Mutating a minibinder against a Streptomyces NUDIX domain-containing protein

The target was a NUDIX domain-containing protein from Streptomyces.

Target sequence: MQIQPTIAGAVVAHQGKVLLVRRAVPEGSLVWQFPAGKVEPGESPEETAVREALEETGVLVEPLTVIGERLHPVTGLRVVYVGCWWPTGAARAASPREVAEAVWVPFDELPSRIPGGVYEPVWEFLTGPALF

Starting binder sequence: NLLKKLKRMIFTARAKREAYNIMKAYIETAKKAKKGDPNAKAVLEELAKQLKALLAEVKAADITDDDREYIKDAIYMIQYWVKKTIEIIDANQ

Backbone model:
């Protein structure tokens, strides 16, 4: 029996854009993703999302809500998506062994960046208030 | 001067905290509205009043233009979400 890590991803929305990172080492079709990493022992998904956003992009955020969770269609890992607010700091590839690029992406460009599709509750968090 | 800068920082921190608390209250209330809670609309209307008051305070404050616009953008986003949620509740009555 193998124990799989839980991943937490930071969904950071600001002025019609969302923070994405380009992986230094792609995993199949997974090239662009939200800042994300393994939930460590003693850490909540919210704490992980905040830590990974800072480590990977230099952007400090406040956790707002857990949007939802799924098994990622490419990696098969459990991913918890955390909506985050109040971004401060310029986005950059702050962990270059893991991240090649960090950028603010307009919502309408998300489908081209994430060809497997955006997890629907994340899309609804970004674009529509009625899902809360 | 230093005193003026401190007063601006204190106001900015307080306004951001208030907006954050209103946003959290909105999220909780929107979840209740989705479940059919009859009190959700009244809570949303109260949040709308708080947002209007906060916006007026931020517009009038002696703070930097950058801080003012950042906080205003956040308030406008919450106001939009509150308005759309009330519209959805009204449409389902």
């Amino acid at each position: 029996m193998q124990i799989q890590p839980t991943i937490a991803g930071a969904v950071v929305a600001h002025q019609g854009k969302v923070l994405l990172v380009r992986r230094a080492v792609p995993e199949g079709s997974l090239v662009w993703q939200f800042p994300a990493g393994k939930v460590e022992p003693g850490e909540s998904p919210e704490e992980t999302a905040v830590r990974e956003a800072l480590e990977e992009t230099g952007v400090l955020v406040e956790p707002l809500t857990v949007i939802g969770e799924r098994l990622h269609p490419v990696t098969g890992l459990r991913v918890v998506y955390v909506g985050c607010w109040w971004p401060t700091g310029a986005a950059r590839a702050a962990s270059p062994r893991e991240v090649a690029e960090a950028v603010w992406v307009p919502f309408d460009e998300l489908p081209s960046r994430i060809p497997g599709g955006v997890y629907e509750p994340v899309w609804e968090f970004l674009t529509g208030p009625a899902l809360f | 001067n230093l005193l003026k800068k401190l007063k601006r920082m204190i106001f900015t921190a307080r306004a951001k905290r208030e907006a954050y608390n209103i946003m959290k209250a909105y999220i909780e209330t929107a979840k209740k509205a989705k479940k059919g809670d009859p009190n959700a609309k009244a809570v949303l209307e109260e949040l709308a009043k708080q947002l209007k008051a906060l916006l007026a305070e931020v517009k009038a404050a002696d703070i930097t233009d950058d801080d003012r616009e950042y906080i205003k953008d956040a308030i406008y986003m919450i106001q939009y979400w509150v308005k759309k949620t009330i519209e959805i509740i009204d449409a389902n009555q």

All structures and mutation effects were inferred from computational predictions, and none was measured.

1. The M23→L variant of the binder seemed, by prediction, to bind less strongly than the parent sequence (the best design so far, here the starting one). M23, in binder helix 1, had rested against target L64 and W85, and with leucine the binder could not be placed reliably. The shorter, branched side chain may have fitted these strand residues less well than flexible methionine. M23 was kept.

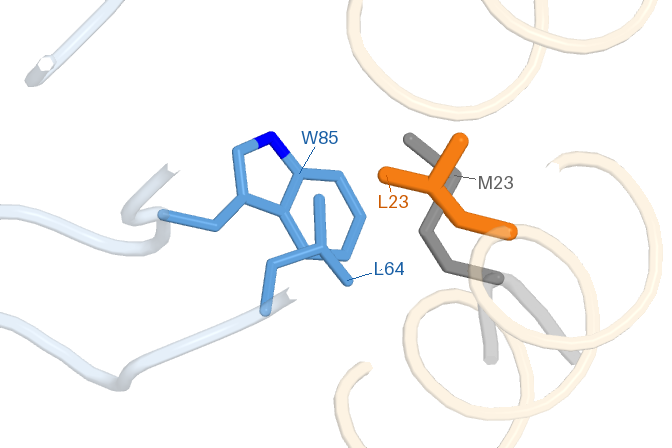
Binder M23→L beside target L64 and W85, with the old side chain in gray, the new one in orange and target residues in blue. Each close-up shows one of several predicted models, with close polar atoms joined by dashes; the text counts only contacts that most of the models share.

2. The variant with A19→N and K34→W showed a predicted loss of affinity. In binder helix 1, A19 had sat against target W86, while K34 had only grazed target A130, L131 and F132. The variant had no dependable binding mode and was discarded. A polar amide might have fitted poorly against the target's indole ring, but this pair could not show which mutation was responsible.

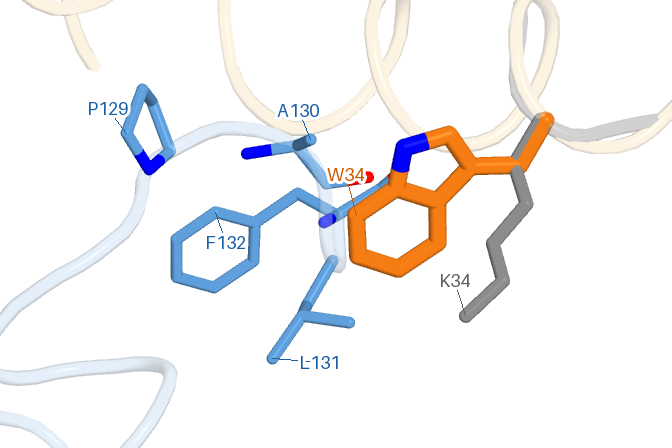
K34→W laid onto the parent's pose, with target P129, A130, L131 and F132.

3. Given K16→M, the variant was expected to roughly equal the parent sequence in binding. Both side chains leaned on target W86 from helix 1, suggesting that this contact did not need lysine's charge. Elsewhere, binder R17 gained a salt bridge to target E62, and binder Y26 lost its hydrogen bond to the backbone of target P129. The mutation was not carried forward.

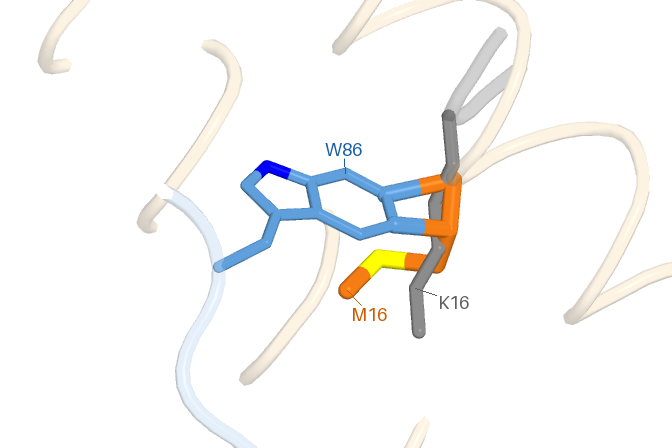
K16→M next to target W86.

4. For this binder, A30→G with D73→Y was predicted to be about neutral for binding. Removing the methyl group at position 30 in helix 1 reduced packing against target F132 to a glancing contact with target L131 and F132. In helix 3, Y73 replaced aspartate's hydrogen bond to target Q15 with packing, and bonded to the backbone of target G16. Binder K16 also gained a backbone hydrogen bond to target W86. Gains and losses may have cancelled, and the parent sequence stood.

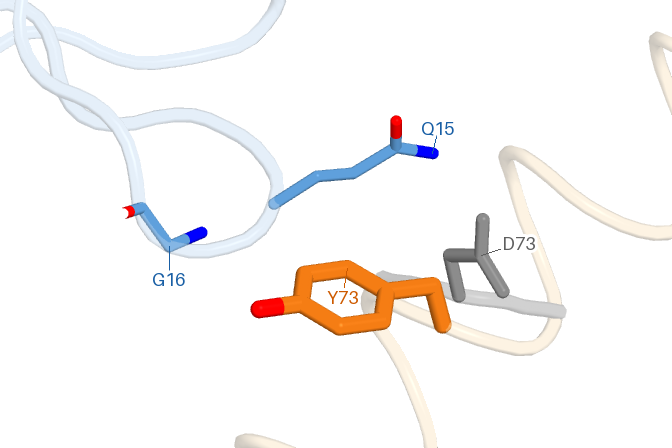
D73→Y with target Q15 and G16.

5. The next variant combined I78→W and W81→F, and its computed affinity was lower than that of the parent sequence. From binder helix 3, I78 had met target W85, and W81 had covered target P129 and F132. No convincing complex emerged. Crowding at position 78 or reduced coverage at 81 could have been the cause, and neither mutation was kept.

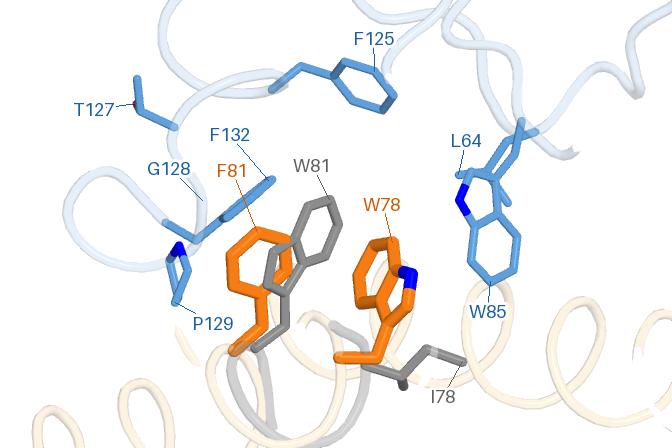
I78→W and W81→F among target residues including W85, P129 and F132.

6. With K34→W alone, the prediction was that binding would probably be compromised. The binder again lacked a reliable position, so this mutation was enough to reproduce the loss in variant 2. Because the lysine had scarcely reached target A130, L131 and F132, its contacts did not explain the result. K34 stayed.

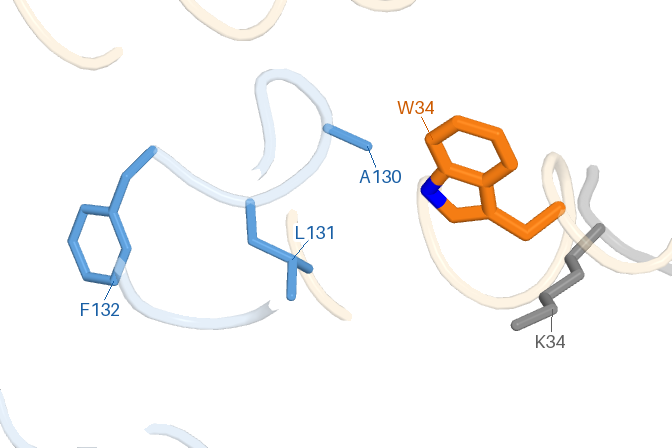
K34→W near target A130, L131 and F132.

7. The A19→Q variant appeared in modelling to bind less strongly than the parent sequence. Alanine's methyl group had fitted against target W86, whereas glutamine left the binder's placement uncertain. This suggested that there was little room beside the indole for a longer, polar side chain. The variant was set aside.

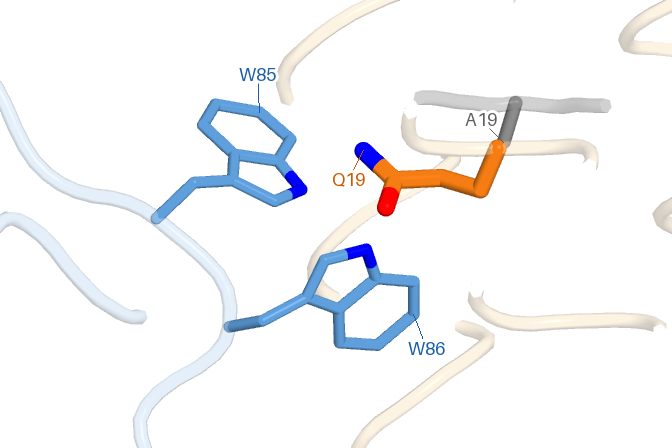
A19→Q beside target W85 and W86.

8. Pairing A19→V with I27→W gave a predicted drop in affinity. Binder A19 had touched target W86, and I27, further along helix 1, had bridged target L64, T65 and F132. Both replacements were hydrophobic, yet no well-defined complex resulted. Added bulk at either packed position may have held the helix away from the target, and both mutations were dropped.

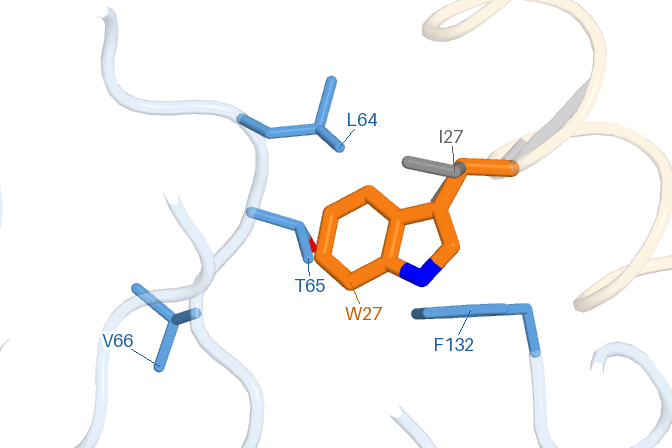
I27→W laid onto the parent's pose, with target L64, T65, V66 and F132.

9. Given A19→F and K34→I, the variant was expected to fall short of the parent sequence in binding. It had no trustworthy pose and was not retained. A phenyl ring can stack with tryptophan, but may have been too large for alanine's place against target W86. Any contribution from position 34, at the fringe of the interface, could not be separated.

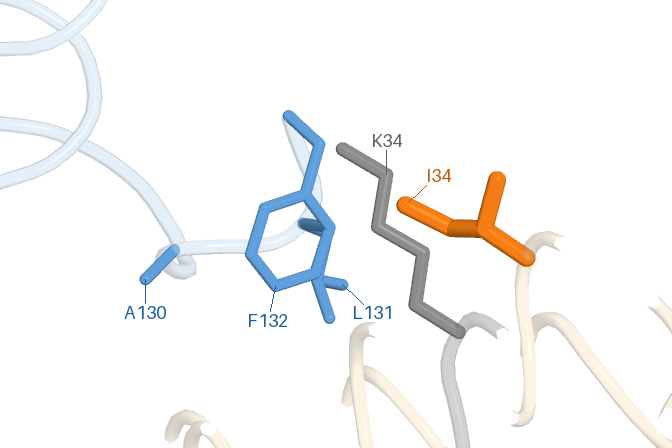
K34→I near target A130, L131 and F132.

10. For this binder, K16→W with Y26→I was predicted to hinder binding. Binder K16 had lain against target W86, while Y26, also in helix 1, had both contacted target P129 and hydrogen-bonded to its backbone. Isoleucine has no hydroxyl for such a bond, but variant 3 had lost the bond without a net penalty. Altered packing at either position was therefore plausible, although the pose was too uncertain to tell. The parent sequence remained.

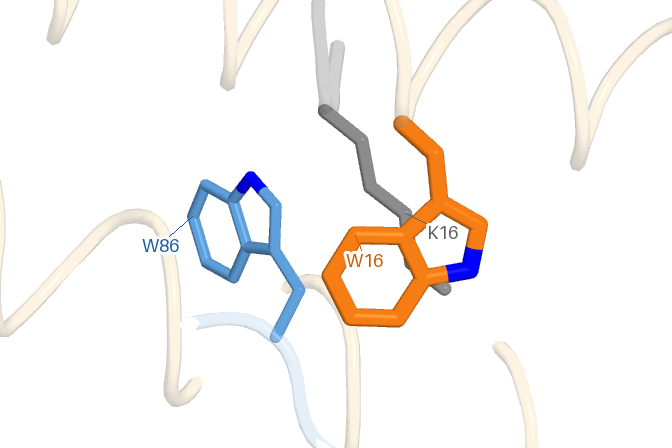
K16→W next to target W86.

11. Next came A19→R, which lowered the modelled affinity relative to the parent sequence. A long, charged side chain replaced the methyl group against target W86, and the binder found no settled position. Polar, hydrophobic and charged replacements had all appeared in poorer variants, pointing to size as the likely constraint, though only glutamine and arginine were tested alone. A19 was retained.

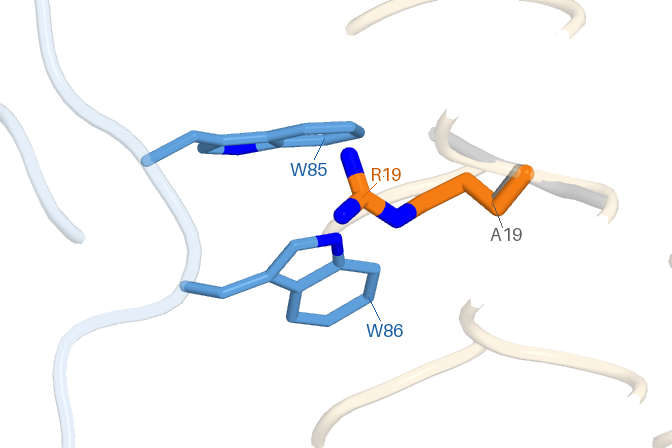
A19→R laid onto the parent's pose, with target W85 and W86.

12. With K31→L and K34→I in place, modelling indicated that binding would probably be impaired. Binder K31 had contacted target F132 from helix 1, and K34 had brushed the same loop. Swapping both flexible, charged side chains for branched hydrophobic ones produced no reliable complex. The old contacts offered no clear reason, and the pair was rejected.

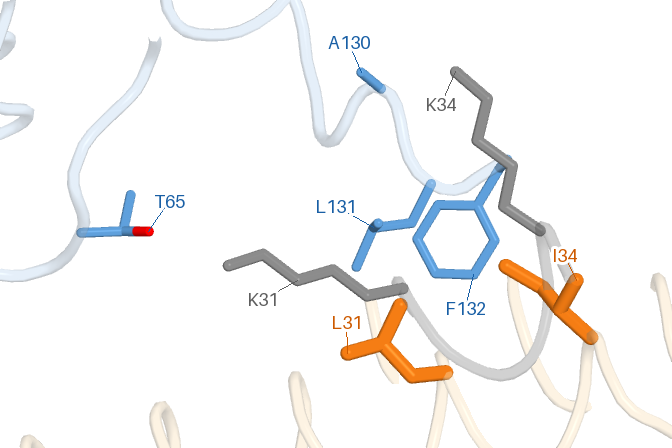
K31→L and K34→I with target T65, A130, L131 and F132.

13. The variant carrying M23→K and M77→Y seemed, by prediction, to bind more weakly than the parent sequence. The two methionines had approached target W85 from binder helices 1 and 3, with M23 also reaching target L64. The variant could not be positioned with confidence and was discarded. Placing a charge against this nonpolar patch was one possible cost, and a rigid ring at position 77 was another.

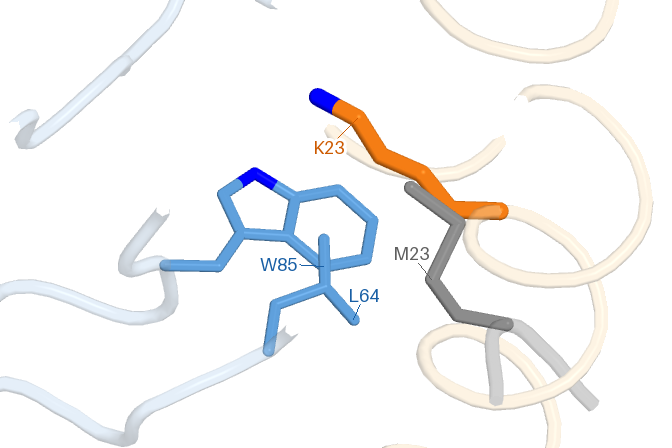
M23→K beside target L64 and W85.

14. Variant M77→S came out near parity with the parent sequence in predicted affinity. Methionine had touched target W85, whereas serine made no consistent contact with the target. That packing therefore seemed dispensable in this background, in contrast to the sensitivity at binder M23. The parent sequence kept M77.

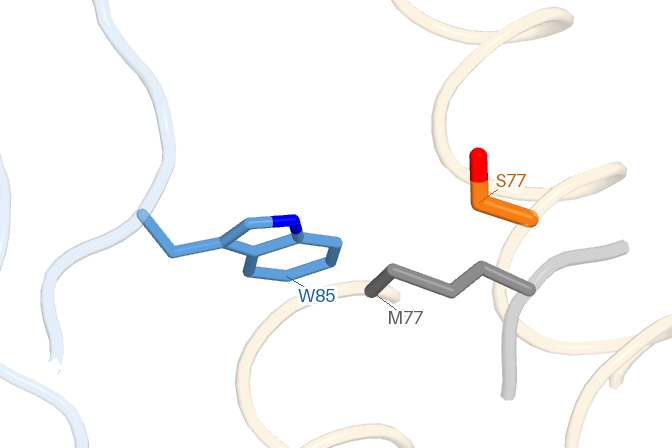
M77→S next to target W85.

15. Given Y20→F and W81→R, the variant was expected to far surpass the parent sequence in binding. In helix 1, F20 gave up tyrosine's hydrogen bond to the backbone of target P63, but packed against target E62 and P63 as well as L64, W85 and W86. Where binder W81 had covered target P129 and F132, R81 lay along target G128 and P129 and hydrogen-bonded to the backbone of target F125 and L126. Arginine's donor groups plausibly suited the exposed carbonyls at the end of that target helix. Binder K16 gained a backbone hydrogen bond to target W86, K24 a contact with target L64, and K34 a salt bridge to target E124, while binder Y26 lost its bond to target P129. Neither mutation could be credited alone, and both entered the parent sequence.

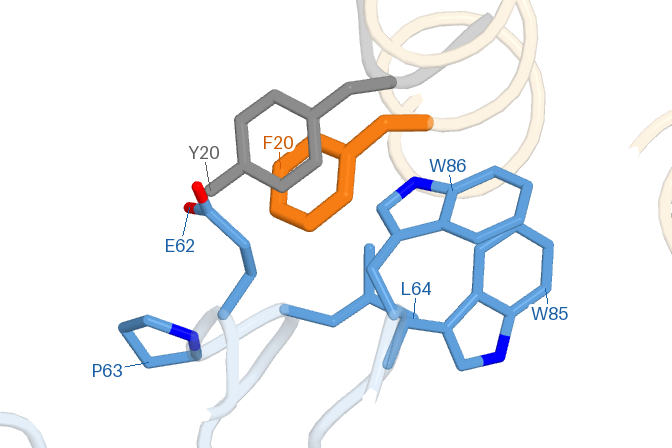
Y20→F with target E62, P63, L64, W85 and W86.

16. For this binder, the reversion F20→Y together with Y70→E was predicted to help binding. Y20 recovered its bond to the backbone of target P63 but lost contact with target E62 and W85. In helix 3, E70 stayed against target H14 and W86, without tyrosine's hydrogen bond to the backbone of target P87. Binder D73 and K84 picked up packing against target Q15 and P129, respectively, and binder K34 lost its salt bridge. A carboxylate may have suited the neighboring histidine, though the contacts did not clearly explain the gain. This variant became the parent sequence.

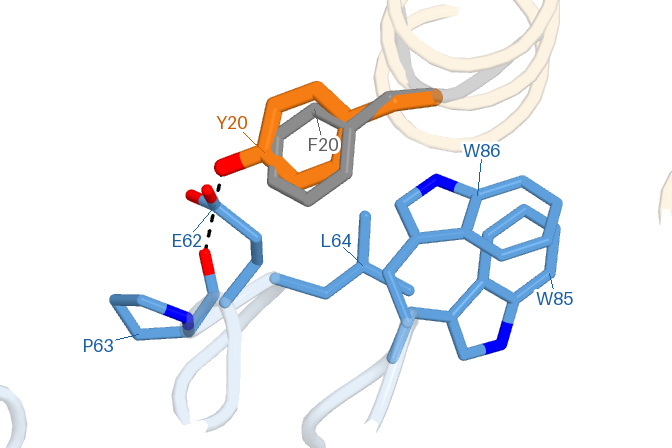
F20→Y with target E62, P63, L64, W85 and W86.

17. Y20→F was then made alone, and it raised the computed affinity above that of the parent sequence. The ring regained target E62 and W85, the salt bridge from binder K34 to target E124 returned, and binder E70 formed a hydrogen bond to target H14. Broader packing apparently outweighed the hydroxyl's hydrogen bond. This variant differed from variant 15 only by Y70→E, so the two successive gains also supported glutamate at position 70. It was adopted as the parent sequence.

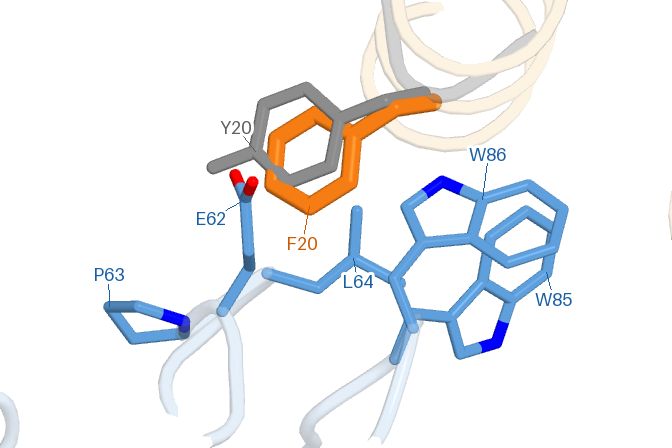
Y20→F among target E62, P63, L64, W85 and W86.

18. With K16→E and K34→R, the prediction was that binding would probably be severely compromised. E16 still touched target W86 but lost the backbone hydrogen bond to it, and binder D73 lost its hydrogen bond to target Q15. R34 preserved both the salt bridge to target E124 and the contact with target F132. This made the charge reversal at position 16 the likelier cause, although neither mutation was isolated. Both were rejected.

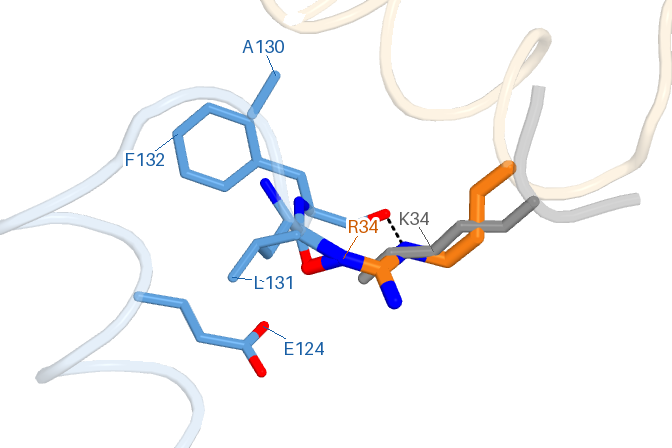
K34→R with target E124, A130, L131 and F132.

The best design overall was variant 17, which carried Y20→F, Y70→E and W81→R. It had a confidently modelled interface and was predicted to bind far better than the starting binder.

Final binder sequence: NLLKKLKRMIFTARAKREAFNIMKAYIETAKKAKKGDPNAKAVLEELAKQLKALLAEVKAADITDDDREEIKDAIYMIQYRVKKTIEIIDANQ

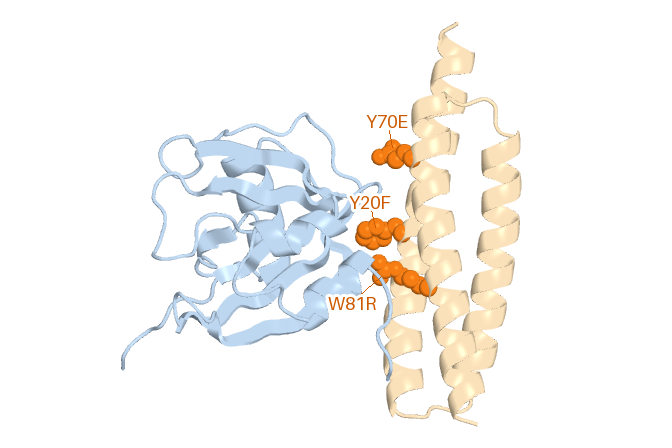
The whole final complex, with the target in pale blue, the binder in pale orange and the side chains that differ from the start as orange spheres.

The predictions favored a binder whose helices 1 and 3 fitted closely around target L64, W85 and W86. That meant phenylalanine over tyrosine at binder position 20, a flexible methionine at 23 and a small alanine at 19, supported by nonpolar I27, A74 and I78. Binder A33, T85 and I88 enclosed target F132 in the final design.

Around this core, the predictions favored polar side chains with specific partners. These included glutamate at binder position 70 for target H14, and arginine at 81 for the backbone of target F125 and L126, although W81→R was never tested alone. Binder R17 and K34 paired with target E62 and E124, respectively, while binder K16 engaged target W86 and binder D73 bonded to target Q15.

The predictions disfavored enlarging binder position 19 or substituting M23, and every variant that replaced K34 fared worse. Added bulk at 27 or 78 and a negative charge at 16 were also suspect, but appeared only in double mutants. K16→M, M77→S and the A30→G, D73→Y pair were tolerated in the starting binder without improving it. Overall, a snug fit and well-placed polar groups seemed to matter more to this target than extra hydrophobic bulk.